The starting design is a 123-residue nanobody, modelled against a helical surface of a phasin domain-containing protein from Desulfobacterales.

Target: MDQKMLFKQMIDFQKATFDNSFKAMTTLQEQGEKMVSSFLEQAQFLPEEGKKAISDWIEAYRKGRDEFRNTVEKNFSKVQEYFGSCGHGNKAE

Starting binder: QVQLQESGGGLVQPGGSLRLSCAASGDVLELVHTGWYRQAPGHQRELVAVKYGEIIITYTESVKGRFTISRDNARKMVYLQMNSLKPEDTAVYYCNADPYLRGGPPGERYDYWGQGTQVTVSS

This is the structural model for those sequences.
């Protein structure tokens, strides 16, 4: 196994680890968002403008999270493409 | 500019169902804060259902379990599914939205209202 193939395997592992960790984090955040929504449904004392502000904060957080993931995916794709030529042909030796 | 147009109102018997639609037209980039309000004669306009962003949904107590708000951002539509209708649901229903606009100042949203659609629940 040449060094480019070893690096590709390491990069693929890191991407898989990132994907799994990001999914776990997102799942927990979605549960928290559901709890907030349930609380706001019962919070009749809170003006509608306050509920809109909380929604705006959640949307901004989700947008920043998704942009971060997109940046990470782009960086992994660039690196994976560079090492893609190390594939099956190199291993046929 | 944004215009909201409601449809789907009408006369229905108690226990029946109606689906209200609200079409947003103009320079709408994304519907964000959307809702349905209603006003019966001699009463103030009251909140029926709101959907703020993607996850915050609230209903007034008298419609919980019977009404469902939804939104289709691709089509710029807001919906209200009304089931198990009662005579007390008789009112003019108004669509409300705070969309993001194409070419508008960053972070600015304006409150828009439709003209209303009549819903009458009677035997």

Residues are numbered sequentially along each chain, not by an antibody scheme. CDR2 supplies most of the interface. Its Y52 hydrogen-bonds to target E48 and lies against target K51 and K52, while its I55 and I56 cover hydrophobic target residues, including L40 and I58. Backbone hydrogen bonds tie this loop to target S37, S55 and E59. From CDR1, H33 contacts target K52 and D56, which also form salt bridges with CDR3's D98 and R109, respectively.

Every structure and binding outcome here is a computational prediction, not a measurement.

## Candidate 1

With I55G, I56F and Y100R, the binder is predicted to bind worse than the starting design. The two isoleucines cover target L40, I54 and I58, while binder Y100 has no steady contact. Removing one side chain and enlarging its neighbour may spoil the hydrophobic fit, but the variant has no reliable pose to confirm this.

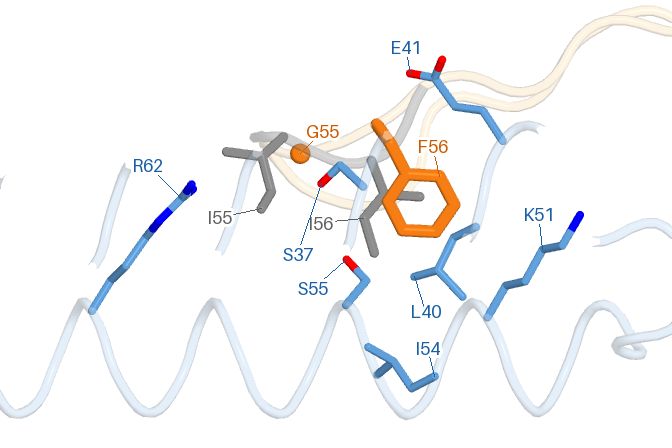
I56F and I55G near target L40, I54 and S55, with old side chains gray, new ones orange and target residues blue. Each close-up shows one of several predicted models, with close polar atoms joined by dashes; only those that persist from model to model count as bonds in the text.

## Candidate 2

The predicted effect of G53T and D98Y is much weaker binding. Binder G53 makes a backbone hydrogen bond to target S55, where a branched threonine may not fit. Tyrosine also lacks the charge that pairs D98 with target K52. The variant cannot be placed confidently, so both explanations are inferences.

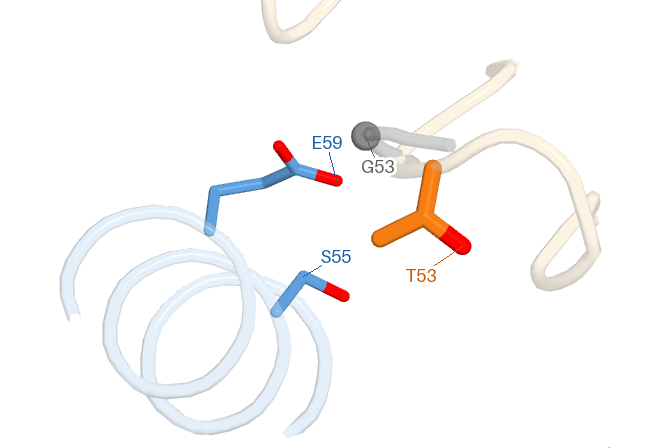
G53T beside target S55 and E59.

## Candidate 3

Here's the deal with G53R, D98S and R109G: predicted binding is worse. The changes remove both charges that pair with target K52 and D56, and put a long arginine near target S55. No dependable pose emerges, and any of the three could be responsible.

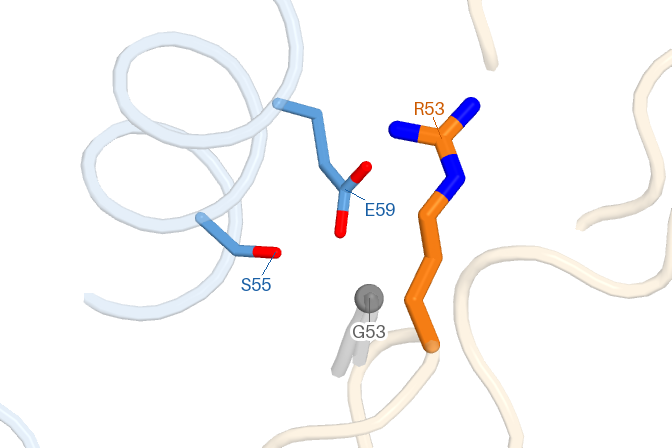
G53R near target S55 and E59, with the variant laid onto the earlier pose.

## Candidate 4

With Y59H and E108A, the binder is predicted to outperform the starting design. Binder Y59 only grazes target E41, whereas the smaller histidine hydrogen-bonds to target E48 and rests against K51. Binder position 108 has no steady contact either way.

CDR2's contacts shift too: I57 gains target L40 and E41, while backbone bonds to target S37 and E59 disappear. Histidine is the more obvious explanation, though it is not tested alone. Both changes carry forward.

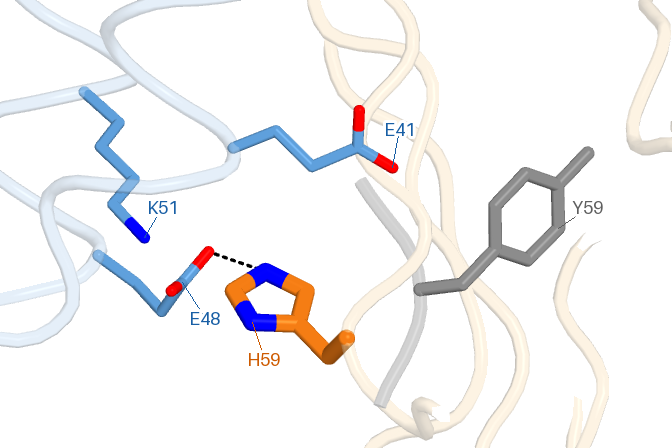
Y59H with target E41, E48 and K51.

## Candidate 5

Given I55V and D98G, the binder is expected to bind far worse than the best design so far. Valine trims a carbon from a side chain touching target S37 and I58, and glycine removes the acid paired with target K52. Losing the charge looks more drastic, but there is no trustworthy pose to check.

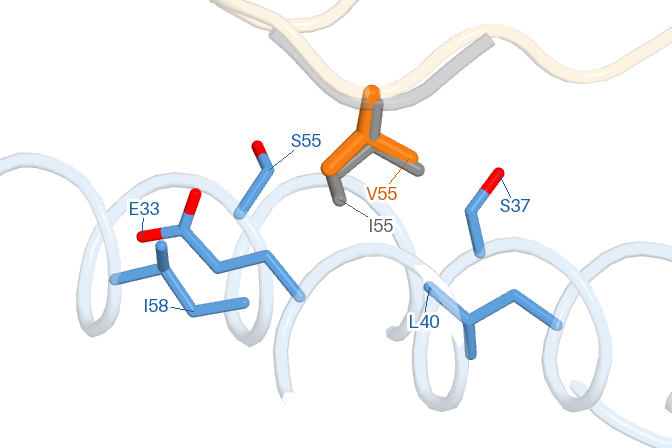
I55V overlaid on the earlier pose, near target S37, L40 and I58.

## Candidate 6

The computed effect of I55V, P99V and D111N is stronger binding. Binder V55 keeps its contact with target I58 and trades S37 for R62. Binder E54 regains its backbone bond to target E59, although binder I57 loses several contacts.

Neither CDR3 position touches the target steadily, before or after, so any contribution from them is probably indirect. All three changes are kept. Valine's acceptability here points to D98G as the likelier problem in candidate 5.

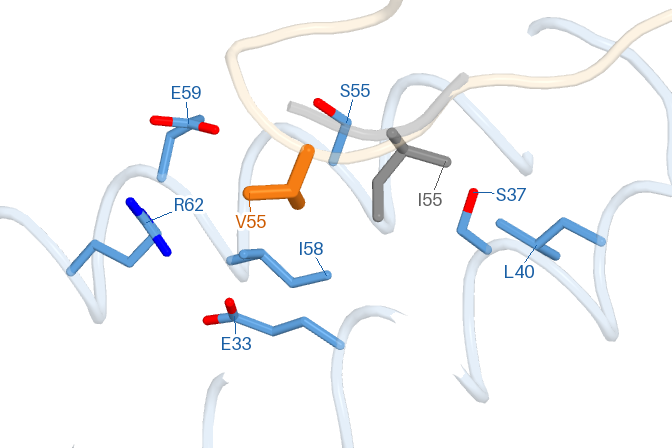
I55V among target S37, I58, E59 and R62.

## Candidate 7

For H33R, Y52T and V55K, the prediction is much worse binding. Binder H33 and Y52 hydrogen-bond to target D56 and E48, respectively, and V55 covers target I58. Threonine lacks tyrosine's reach, and the other two changes bring long, charged side chains. Without a reliable pose, the damage cannot be traced further.

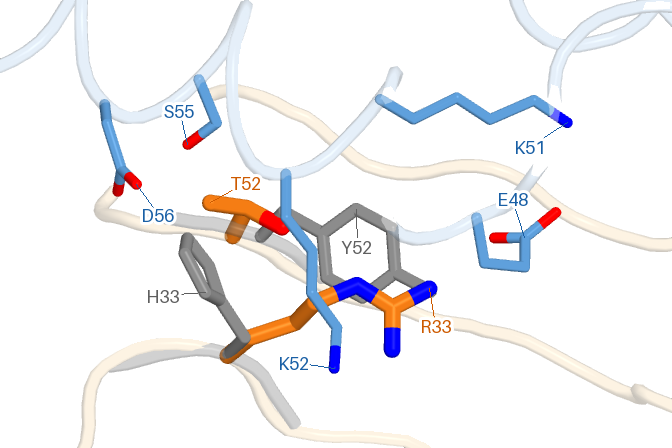
H33R and Y52T overlaid on the earlier pose, with target E48, K52 and D56.

## Candidate 8

With V50I, G53A and R109I, the binder is expected to fall far short of the best design so far. Binder V50 only brushes target E48, so the likelier causes are crowding near target S55 and losing the arginine that pairs with target D56. The variant's placement is uncertain.

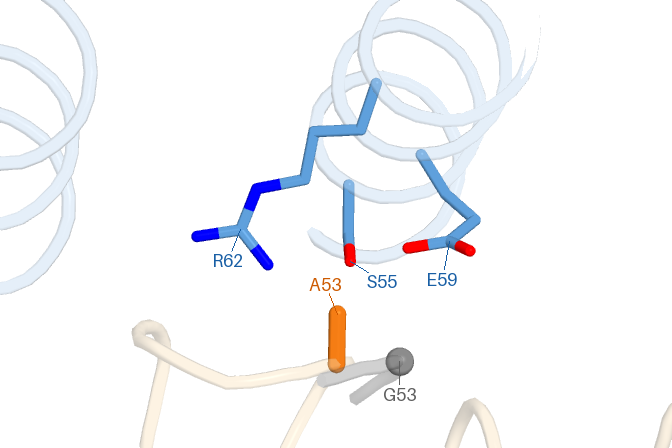
G53A near target S55, E59 and R62.

## Candidate 9

If the binder gets Y52N and D98I, it is predicted to bind much worse. Both original residues engage target K52, one with a ring and the other with a negative charge. The replacements offer neither, which may explain why no convincing pose is found.

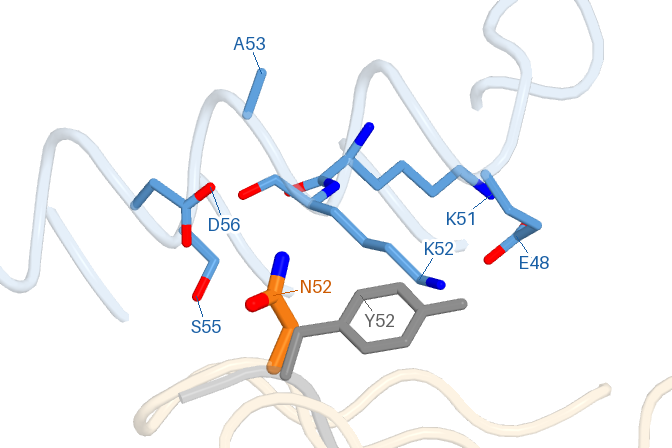
Y52N overlaid on the earlier pose, with target E48, K51, K52 and S55.

## Candidate 10

The expected effect of V50T and Y100R is stronger binding. Threonine, like the valine it replaces, only skims target E48, though its hydroxyl may suit that charged neighbourhood better. Binder position 100 still has no steady contact, and binder H59 loses a hydrogen bond to target E41 but is left with a backbone one. The contacts don't explain the gain. Both changes carry forward.

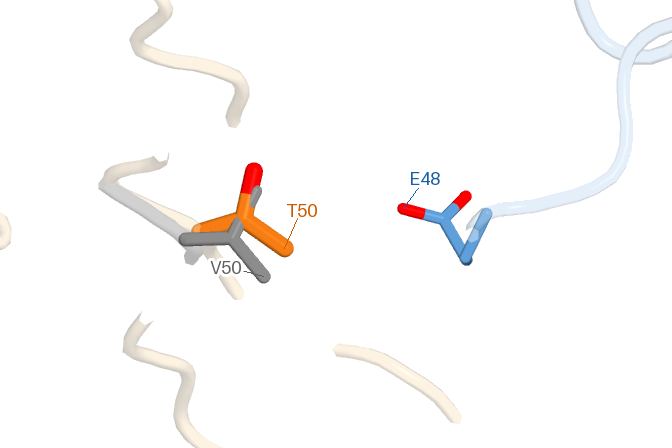
V50T beside target E48.

## Candidate 11

Here's how V55I, H59Y and R100Y fare: predicted binding is far worse. All three restore starting residues. Binder V55 now touches target E33, I58 and R62 and has a backbone bond to S37, but isoleucine keeps only R62, suggesting that its extra carbon fits poorly. Binder position 59 keeps its backbone bond to target E41, and position 100 still lacks a steady partner.

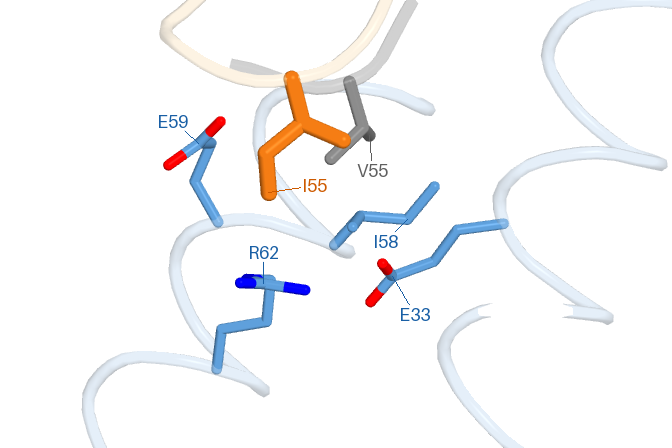
V55I with target E33, I58, E59 and R62.

## Candidate 12

With T50V and H59Y, the binder is predicted to trail the best design so far by a wide margin. Valine loses the faint contact with target E48, while tyrosine retains the backbone bond to target E41. Elsewhere, binder L47 leaves target E48, and binder V55 loses its bond to target S37. H59Y is shared with candidate 11, making it a suspect in both.

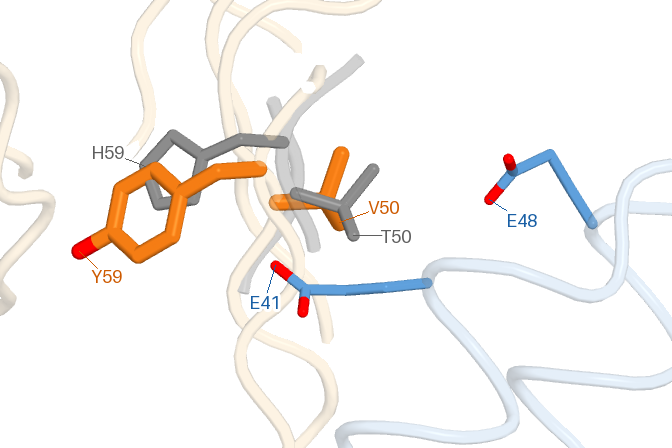
H59Y and T50V near target E41 and E48.

## Candidate 13

Given Y52K and V55Y, the binder is expected to bind worse. The new lysine forms a salt bridge with target E48, and the new tyrosine hydrogen-bonds to target R62. However, the backbone bond from binder position 55 to target S37 goes, and binder I56 loses target S37 and L40. Attractive new polar contacts may not repay lost packing.

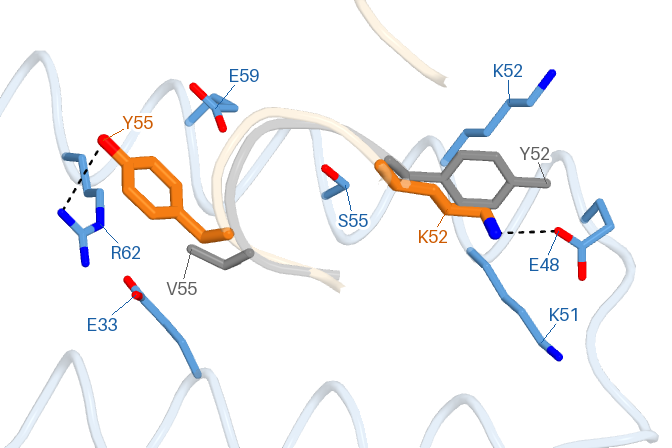
V55Y and Y52K with target E48, K51, E59 and R62.

## Candidate 14

The modelled effect of Y52S and G53T is much weaker binding. Serine hydrogen-bonds to target S55 but gives up tyrosine's contacts with target E48, K51 and K52. Threonine meets target E59 and R62 in place of glycine's backbone bond to S55. Binder H33 loses its bond to target D56, and binder E30 ends up near the like-charged target E59, suggesting a displaced interface.

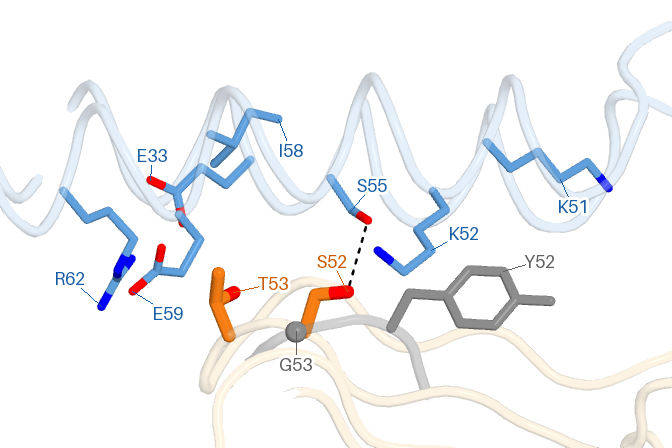
Y52S and G53T with target K51, K52, S55, E59 and R62.

## Candidate 15

For G53A, I56F and T58D, the computed result is far worse binding. Alanine exchanges the backbone bond to target S55 for contact with E59. Phenylalanine keeps target L40 but leaves I58, and aspartate swaps contact with target E41 for a salt bridge to K51. Meanwhile, binder Y52 loses its hydrogen bonds to target E48 and S55, a cost that may outweigh the new bridge.

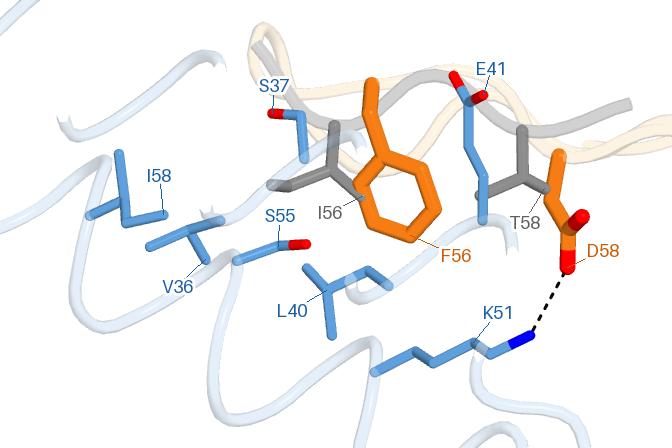
I56F and T58D among target L40, E41, K51 and I58.

## Candidate 16

With Y52R and V55T, the binder is expected to perform far below the best design so far. Arginine forms a salt bridge with target E48 but brings its positive charge close to target K51. Threonine keeps only target R62, and binder I56 loses target L40. Repulsion and poorer hydrophobic coverage could both contribute.

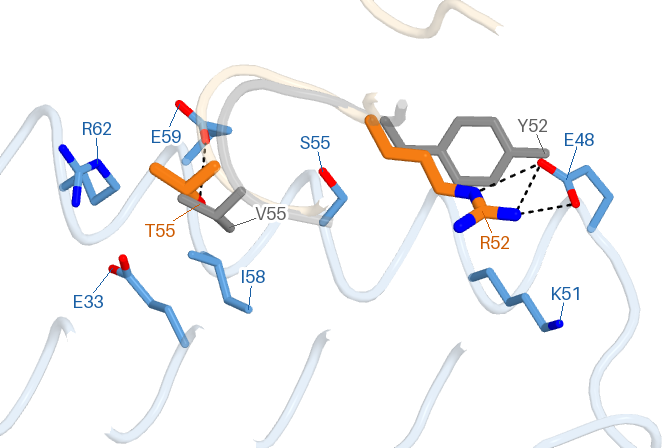
Y52R and V55T with target E48, K51, I58 and R62.

## Candidate 17

If the binder gets H33D and G53R, it is predicted to bind much worse. Aspartate puts a negative charge where histidine bonds to the acidic target D56, and arginine adds bulk where glycine approaches target S55. Repulsion and crowding are plausible, though no reliable pose shows them.

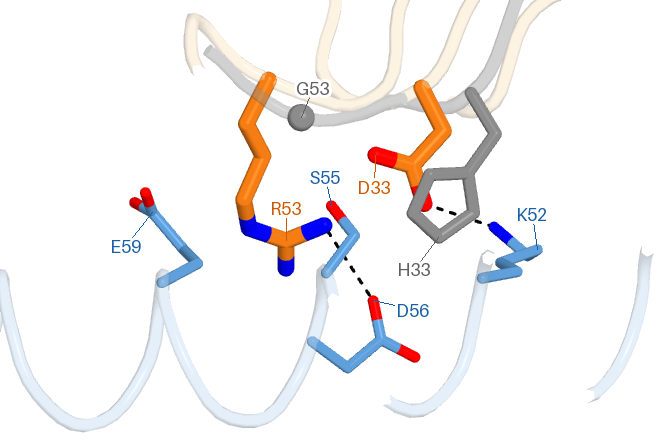
G53R and H33D near target K52, S55, D56 and E59.

## Candidate 18

The expected effect of Y52Q and T58Y is much weaker binding. Glutamine can hydrogen-bond but lacks the ring that lies against target K51 and K52. Tyrosine may be too large for threonine's place beside target E41. The pose is too uncertain to separate these possibilities.

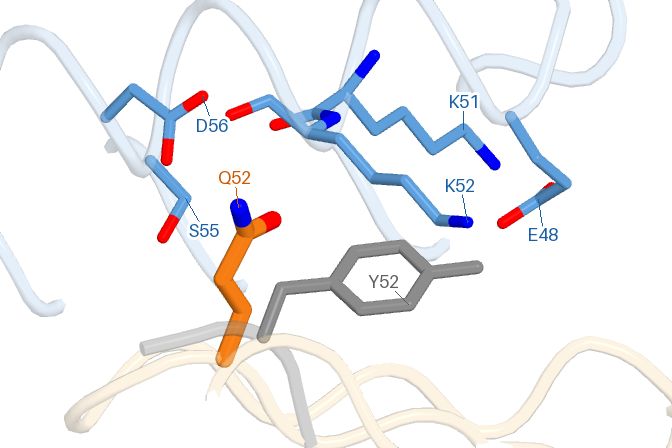
Y52Q overlaid on the earlier pose, with target E48, K51, K52 and S55.

## What this target wants

The best design overall is candidate 10, carrying V50T, I55V, Y59H, P99V, Y100R, E108A and D111N. It is predicted to bind far better than the start, with moderate confidence in its interface.

Final binder: QVQLQESGGGLVQPGGSLRLSCAASGDVLELVHTGWYRQAPGHQRELVATKYGEVIITHTESVKGRFTISRDNARKMVYLQMNSLKPEDTAVYYCNADVRLRGGPPGARYNYWGQGTQVTVSS

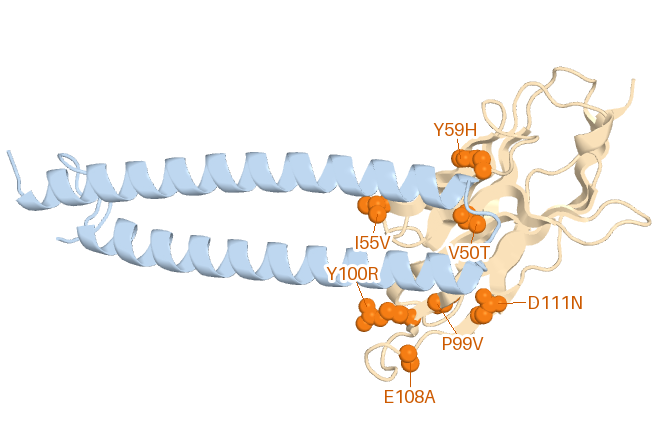
The final complex, with the target pale blue, the binder pale orange and side chains that differ from the start as orange spheres.

The predictions favor a CDR2 that lies close to the helical surface, making backbone hydrogen bonds to target S37, E41, S55 and E59. At binder position 52 they favor tyrosine, which bonds to target E48 while presenting an uncharged ring to two lysines. At 53 they favor glycine, probably for its lack of bulk. Binder V55 and I56 supply modest hydrophobic side chains over target I58 and L40. Outside CDR2, binder H33, D98 and R109 complement the target's K52 and D56.

The predictions also lean toward binder T50 and H59, while the retained CDR3 changes make no steady target contact. Because changes always come in groups, these individual preferences remain inferences.

The changes to avoid, by the same predictions, are replacing binder Y52 or H33, adding a side chain at G53, putting a bulky ring at positions 55, 56 or 58, and removing either CDR3 salt bridge. A new salt bridge deserves caution when it comes at the expense of existing packing and backbone bonds.